How does a small helical protein hold on to a patch made mostly of loops? The site on this NlpC/P60 domain-containing protein mixes aromatic rings with polar side chains and backbone groups, so a binder has to cover greasy surface while replacing the hydrogen bonds to water that it displaces.

Target sequence: MEVQAAPTYDAAADAEPVVSESVAYEGGSDTVSRAYACLGAPYVWGGVGPNGYDCSGLVSYCLTGQHTRLGTTYTFMGWPQVSDPQPGDVCVNWSHTGIYIGGGQMIHAADYGTGVIIGPVQSGMIIVRY

Starting binder, 73 residues: SFGKEFDEVDEIAEFILEQDLSPEEAAELIFENRKNFTRIQIEEIYLKAAGGDEERALEIGKEFSKLMMAAAQ

This is the structural model for those sequences.
């Protein structure tokens, strides 16, 4: 079941807990690299890769580097919203999700038959950080 | 679809459930009617057609995904 979420929020990023310097920033770079590597993969319901992804399965793989399900759109909607989106952050609404790559664009498993493509961040999406 | 076309989520989902179609049969029916539904509606069909059985919903969706991949080649 999917529910249309409220409009995006652009408040400042959450207070940064600096435990290990730059680990979160390096994670963003790996996330983007994995997202680009997935371009062209088919959309598969329940898919977490390598042979196909659904929208949250793609995001799960990109964030963790593992072919396991980290969460669904409902999970990601609960993560801290950011006001200064960076490549590697997560675009999400209640029904869809993708990996932000800058310039108002994301990599996402878009639809059956279409697969993983670059497209615009969609209406009603917020941008959150893992 | 022997002269019947489904264009409502609840109608096709109820048919699949009531006829106790296999995941393969359900996916084929959804595939035949796919132009009448968005991605979100198709995924809603899996969930409703499975009658609350999450594993069955997953199986229907995986079979449908196979049909879409074959058609995209």
């Amino acid at each position: 079941m999917e529910v249309q979420a409220a409009p995006t929020y652009d408040a400042a990023a959450d207070a940064e807990p600096v435990v290990s310097e730059s680990v979160a920033y390096e994670g963003g770079s790996d996330t983007v690299s994995r997202a680009y590597a997935c371009l062209g993969a088919p959309y598969v319901w329940g898919g977490v890769g390598p042979n196909g992804y659904d929208c949250s399965g793609l995001v799960s793989y990109c964030l963790t580097g593992q072919h396991t399900r980290l969460g669904t759109t409902y999970t990601f909607m609960g993560w801290p919203q950011v006001s200064d989106p960076q490549p590697g952050d997560v675009c999400v609404n209640w029904s869809h999700t993708g990996i932000y790559i800058g310039g108002g664009q994301m990599i996402h498993a878009a639809d059956y038959g279409t697969g993983v493509i670059i497209g615009p961040v969609q209406s009603g999406m917020i941008i959150v950080r893992y | 679809s022997f002269g019947k076309e489904f264009d409502e989520v609840d109608e096709i989902a109820e048919f699949i459930l009531e006829q106790d179609l296999s995941p393969e049969e359900a996916a084929e029916l959804i595939f035949e009617n796919r132009k009448n539904f968005t991605r979100i509606q198709i995924e809603e069909i899996y969930l409703k057609a499975a009658g609350g059985d999450e594993e069955r919903a997953l199986e229907i969706g995986k079979e449908f995904s196979k049909l879409m991949m074959a058609a995209a080649q």

The target's site includes the loop stretches P42 to G46 and A110 to Y112, along with S95 and H96. The binder meets it with R39, I40, E43 and Y46 from helix 3, and F64, S65, M68 and M69 from helix 4. All edits are to the binder. Every structure and binding effect described here comes from a prediction model, not from laboratory testing.

Problem: In round 1, what does F64M do to the starting design?

Solution: It is predicted to bind far more weakly. The binder's F64 rests against target Y112, and with methionine there is no reliable pose. A flexible chain probably cannot replace the broad, rigid face of a ring.

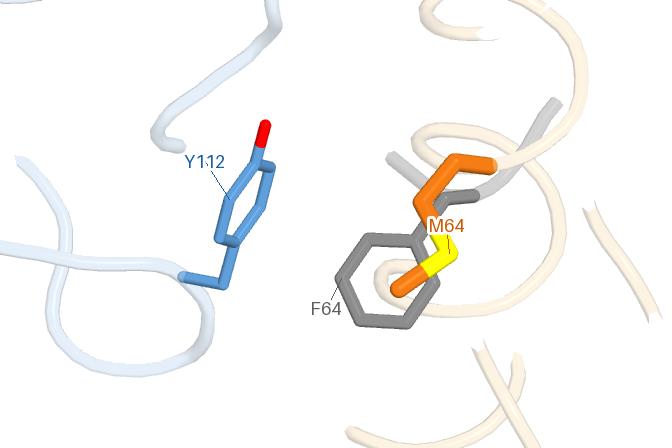
F64M beside target Y112, with the old side chain gray, the new one orange and target residues blue. The close-ups each come from a single predicted structure, whose polar contacts are dashed; the text counts only contacts that most of the models share.

Problem: How does A57Q fare in round 2?

Solution: It underperforms badly in silico. The binder's A57 only grazes target W45, and the glutamine variant has no dependable placement. There may be too little room for a long polar side chain.

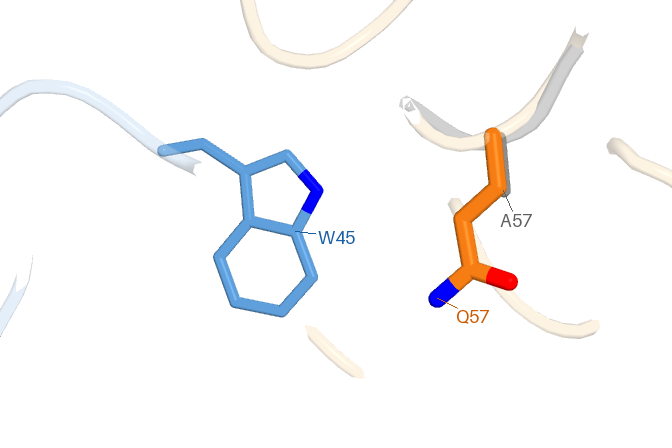
A57Q near target W45, with the variant laid onto the earlier pose.

Problem: Round 3 tries R39M. What follows?

Solution: The edit is predicted to impair binding severely. The binder's R39 hydrogen-bonds to target Y43, H96 and the S95 backbone, and lies against Y43, D111 and Y112. Methionine keeps a long chain but cannot donate those bonds, which may be why no convincing pose emerges.

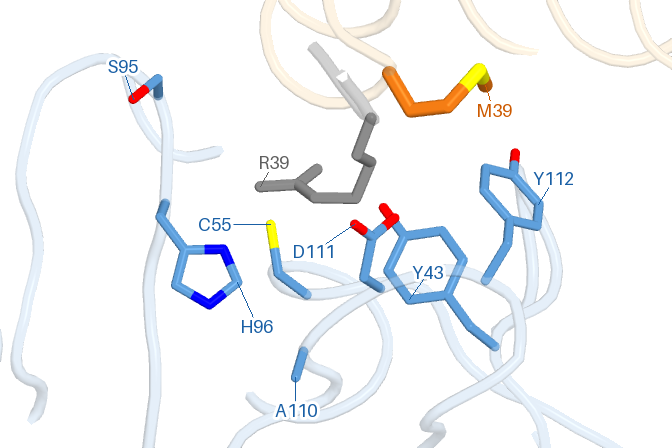
R39M among target Y43, S95, H96, D111 and Y112.

Problem: What is the effect of I40A in round 4?

Solution: The variant is predicted to bind worse. The binder's I40 leans on target S95, whereas alanine makes no lasting contact with the target. It is probably too short to reach.

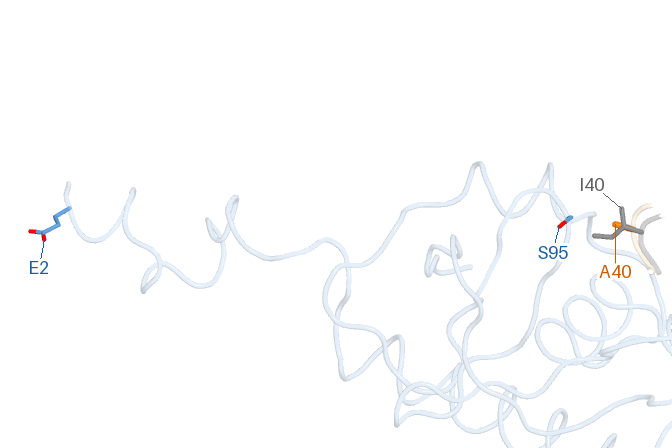
I40A with target E2 and S95.

Problem: Round 5 combines F64N and M68I. How does the pair do?

Solution: It underperforms by a wide margin in silico, without a trustworthy pose. Both original binder residues sit against target Y112. Asparagine is small and polar, and isoleucine has less reach than methionine, so either could uncover that ring. Their effects cannot be separated.

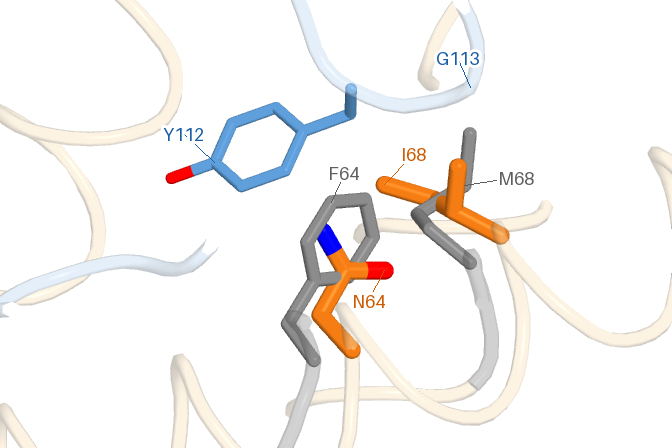
F64N and M68I beside target Y112 and G113.

Problem: What happens with I40V and F64K in round 6?

Solution: Predicted binding is much weaker, and the binder finds no clear placement. Valine shortens the side chain touching target S95, while lysine puts a flexible, charged chain where a ring met target Y112. Losing that ring could be enough, given round 1, but valine may contribute.

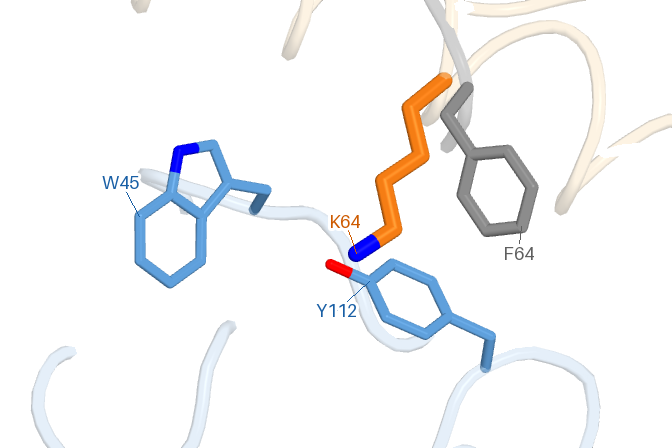
F64K near target W45 and Y112, with the variant laid onto the earlier pose.

Problem: In round 7, where does S65V lead?

Solution: It is predicted to bind far worse, with no settled pose. The binder's S65 nestles against target V44 and hydrogen-bonds to the backbone of W45. Valine has no hydroxyl and adds a branch, so it likely removes the bond and may crowd the loop.

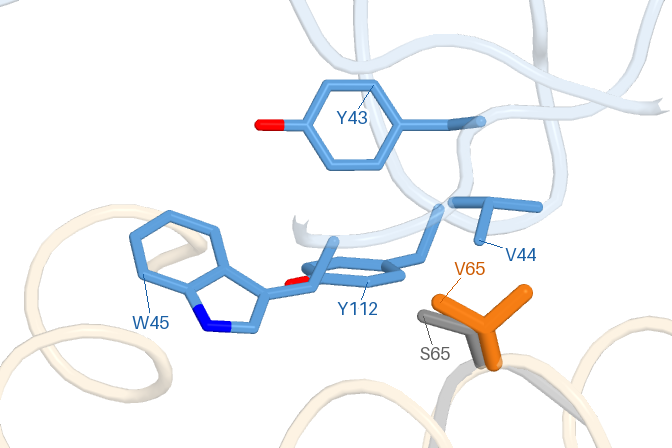
S65V beside target V44 and W45, with the variant laid onto the earlier pose.

Problem: Round 8 pairs I40V with E43Q. What is the result?

Solution: Together they are predicted to impair binding greatly, leaving the pose uncertain. The binder's E43 hydrogen-bonds to target Y43 and Y112 and lies along W45 and Y112. Glutamine is similar in size but neutral, and generally accepts hydrogen bonds less strongly. The valine facing target S95 is never tried alone, so neither edit can be singled out.

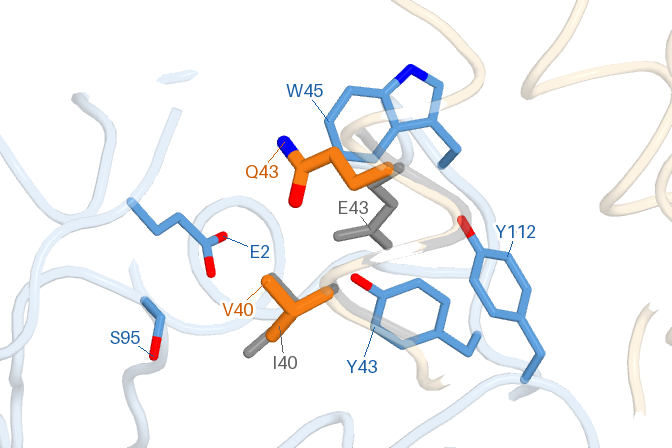
I40V and E43Q with target Y43, W45, S95 and Y112, the variant laid onto the earlier pose.

Problem: How does R39Y perform in round 9?

Solution: It heavily underperforms the starting design in silico and yields no reliable pose. Tyrosine can hydrogen-bond, but a single hydroxyl on a stiff ring seems unable to link target Y43, H96 and the S95 backbone as arginine does.

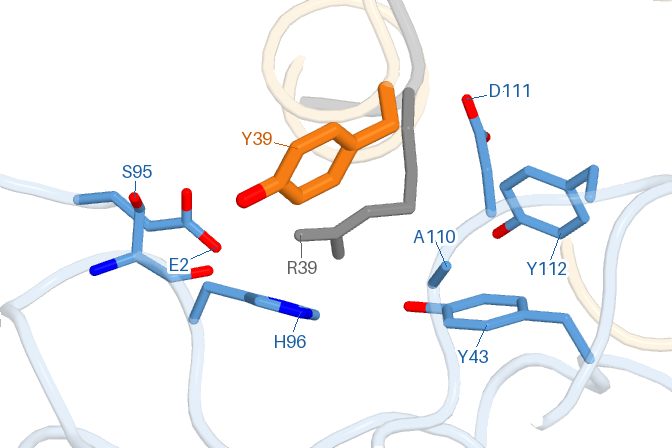
R39Y among target Y43, S95, H96, D111 and Y112, with the variant laid onto the earlier pose.

Problem: What do R39T and I40Q bring in round 10?

Solution: The variant is predicted to bind more weakly, and in a different pose. The binder's T39 touches target Y43, W45 and D111 and hydrogen-bonds to D111 and the Y112 backbone. Its Q40 meets target H96 instead of S95 and bonds to Q122. These new contacts apparently do not repay the loss of the original arrangement, including arginine's hydrogen bonds.

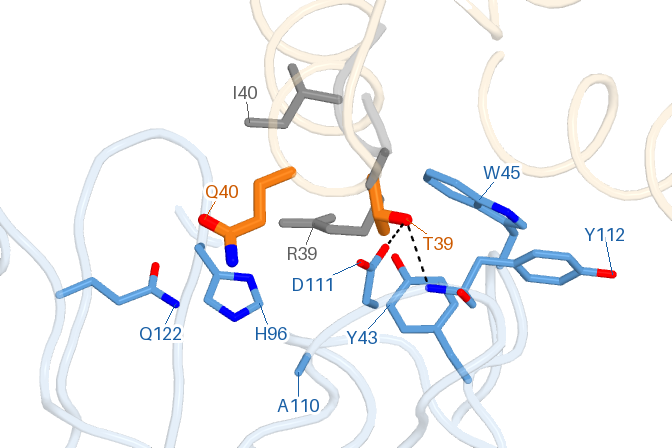
R39T and I40Q with target Y43, W45, H96, D111, Y112 and Q122.

Problem: Round 11 tests S65G. How does it compare?

Solution: Binding is predicted to be much worse, with no dependable pose. Glycine cannot crowd target V44, yet like valine it lacks the hydroxyl that bonds to the target's W45 backbone. That shared loss is the simplest explanation for both results, although glycine can also loosen a helix.

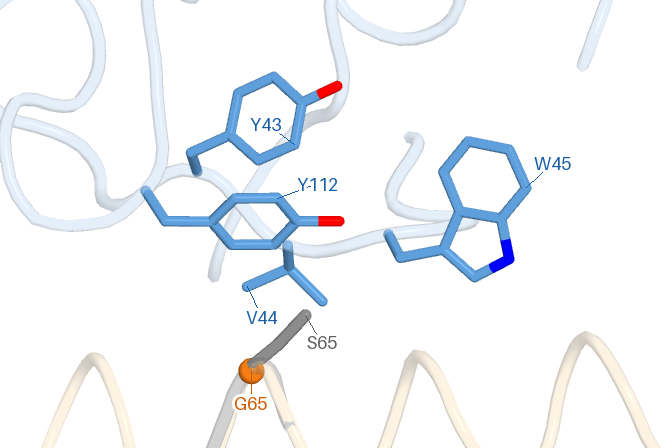
S65G beside target V44 and W45, with the variant laid onto the earlier pose.

Problem: What comes of K4E and K62Q in round 12?

Solution: The pair outperforms the starting design in silico, and both edits carry forward in the best design so far. Binder position 4, in a loop, has no steady contact with the target before or after. At binder position 62, lysine skims target W45, and glutamine skims W45 and G46. Such light contacts do not explain the gain. The binder becomes more negative, but neither edit can take the credit alone.

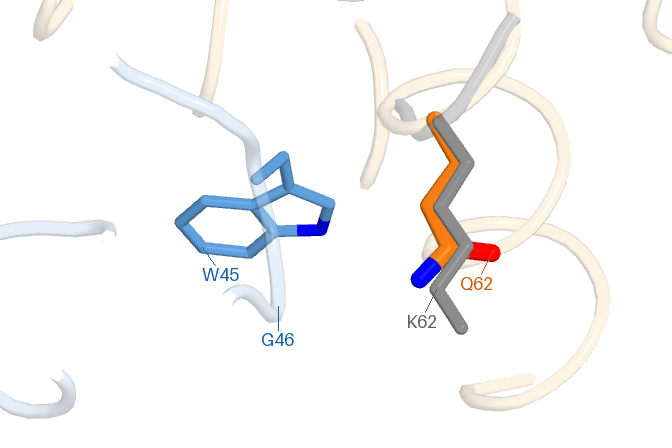
K62Q beside target W45 and G46.

Problem: Round 13 adds E43D and Q62N to that design. What happens?

Solution: The variant is predicted to bind far more weakly than the best design so far and has no convincing pose. Each edit keeps the functional group but shortens its chain by one carbon. Aspartate may fall short of target Y43 and Y112, and asparagine may draw back from W45 and G46. Either could be responsible.

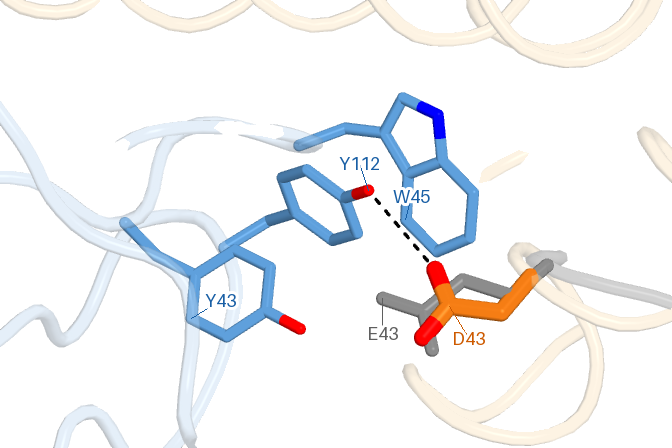
E43D with target Y43, W45 and Y112.

Problem: What does G61I do in round 14?

Solution: It is predicted to impair binding sharply. The binder's G61 hardly meets target W45, while isoleucine presses against W45 and G46, and the pose shifts. Binder R39 gains contact with target W45 and a salt bridge to D111, and binder I40 reaches target H96. However, R39 loses its bond to the S95 backbone and its contact with Y112, and binder E43 loses its bond to Y112. The added bulk seems to lever the binder out of a better fit.

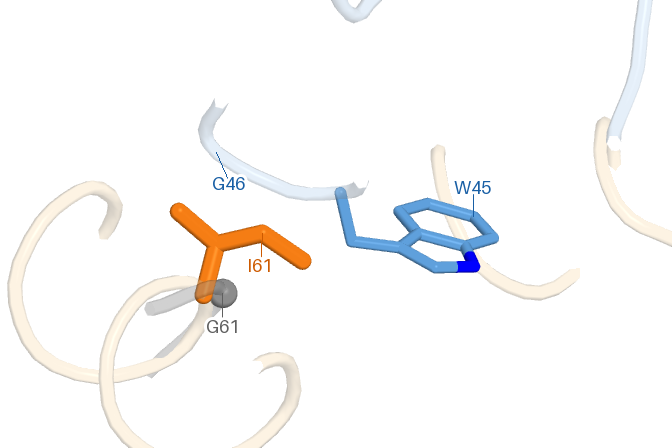
G61I beside target W45 and G46, with the old binder laid onto the new pose.

Problem: In round 15, how does M69I fare?

Solution: It is predicted to bind more tightly, and joins K4E and K62Q in the best design so far. Methionine and isoleucine at this binder position both rest on target P42, so the contacts alone do not account for the change. A more rigid hydrophobic side chain may simply sit better against the proline ring.

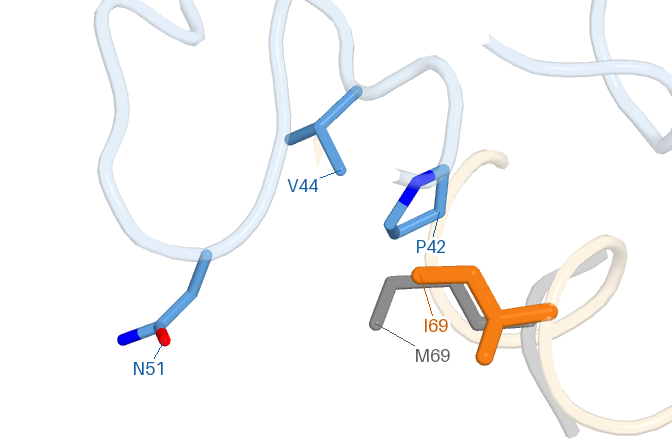
M69I near target P42, V44 and N51.

Problem: Round 16 introduces I42A and Q62G. What is their effect?

Solution: They underperform the best design so far by a large margin in silico, and no reliable pose remains. The binder's I42 only brushes target Y112, but its Q62, in the design carrying I69, hydrogen-bonds to the target's W45 backbone. Glycine has no side chain to make that bond, and alanine may weaken the support around helix 3. The two effects are not separable.

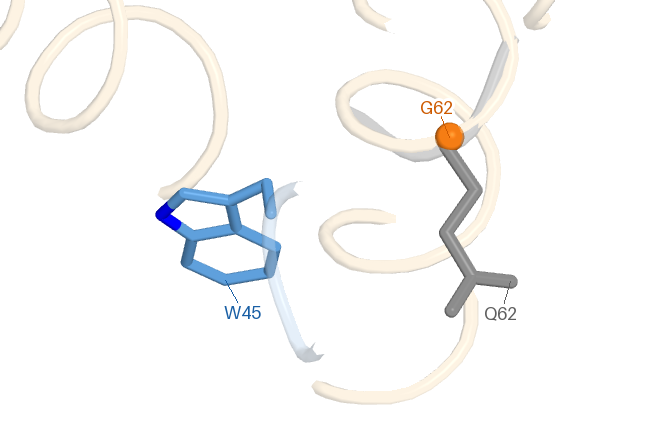
Q62G beside target W45.

The best design overall carries K4E, K62Q and M69I. It is predicted to bind far better than the start, with a confidently modelled interface.

Final sequence: SFGEEFDEVDEIAEFILEQDLSPEEAAELIFENRKNFTRIQIEEIYLKAAGGDEERALEIGQEFSKLMIAAAQ

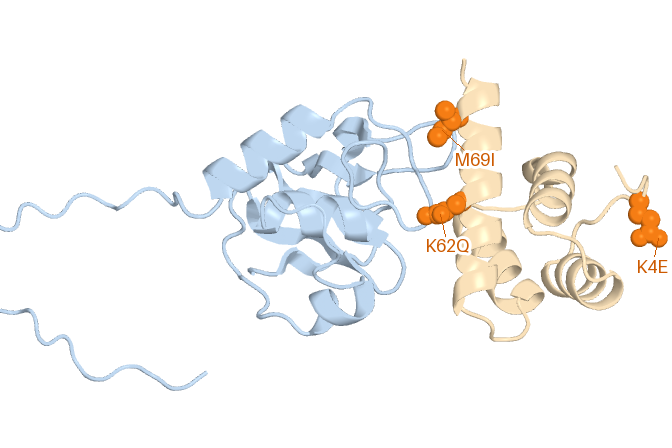
The whole final complex, with the target pale blue, the binder pale orange and side chains that differ from the start as orange spheres.

What, then, does this target want from a binder? On helix 3, the predictions favor arginine at 39 to link target Y43, H96 and the S95 backbone, and isoleucine at 40 to reach S95. They retain glutamate at 43, bonded to target Y43 and Y112, though it is only changed alongside other edits. Binder Y46, which lies against target W45 and Y112 and bonds to Y112, is never varied.

On helix 4, the predictions favor an aromatic ring at 64, with methionine at 68 beside it, to cover target Y112. They also favor serine at 65 and, on less direct evidence, glutamine at 62 to bond with the target's W45 backbone, along with isoleucine at 69 against target P42.

They argue against removing the hydrogen-bonding groups at binder positions 39 and 65, shortening side chains that reach the target, and adding bulk at 57 or 61, where small residues appear to leave room for target W45. A new contact seems to be of little value here if it pushes the existing hydrogen bonds out of place.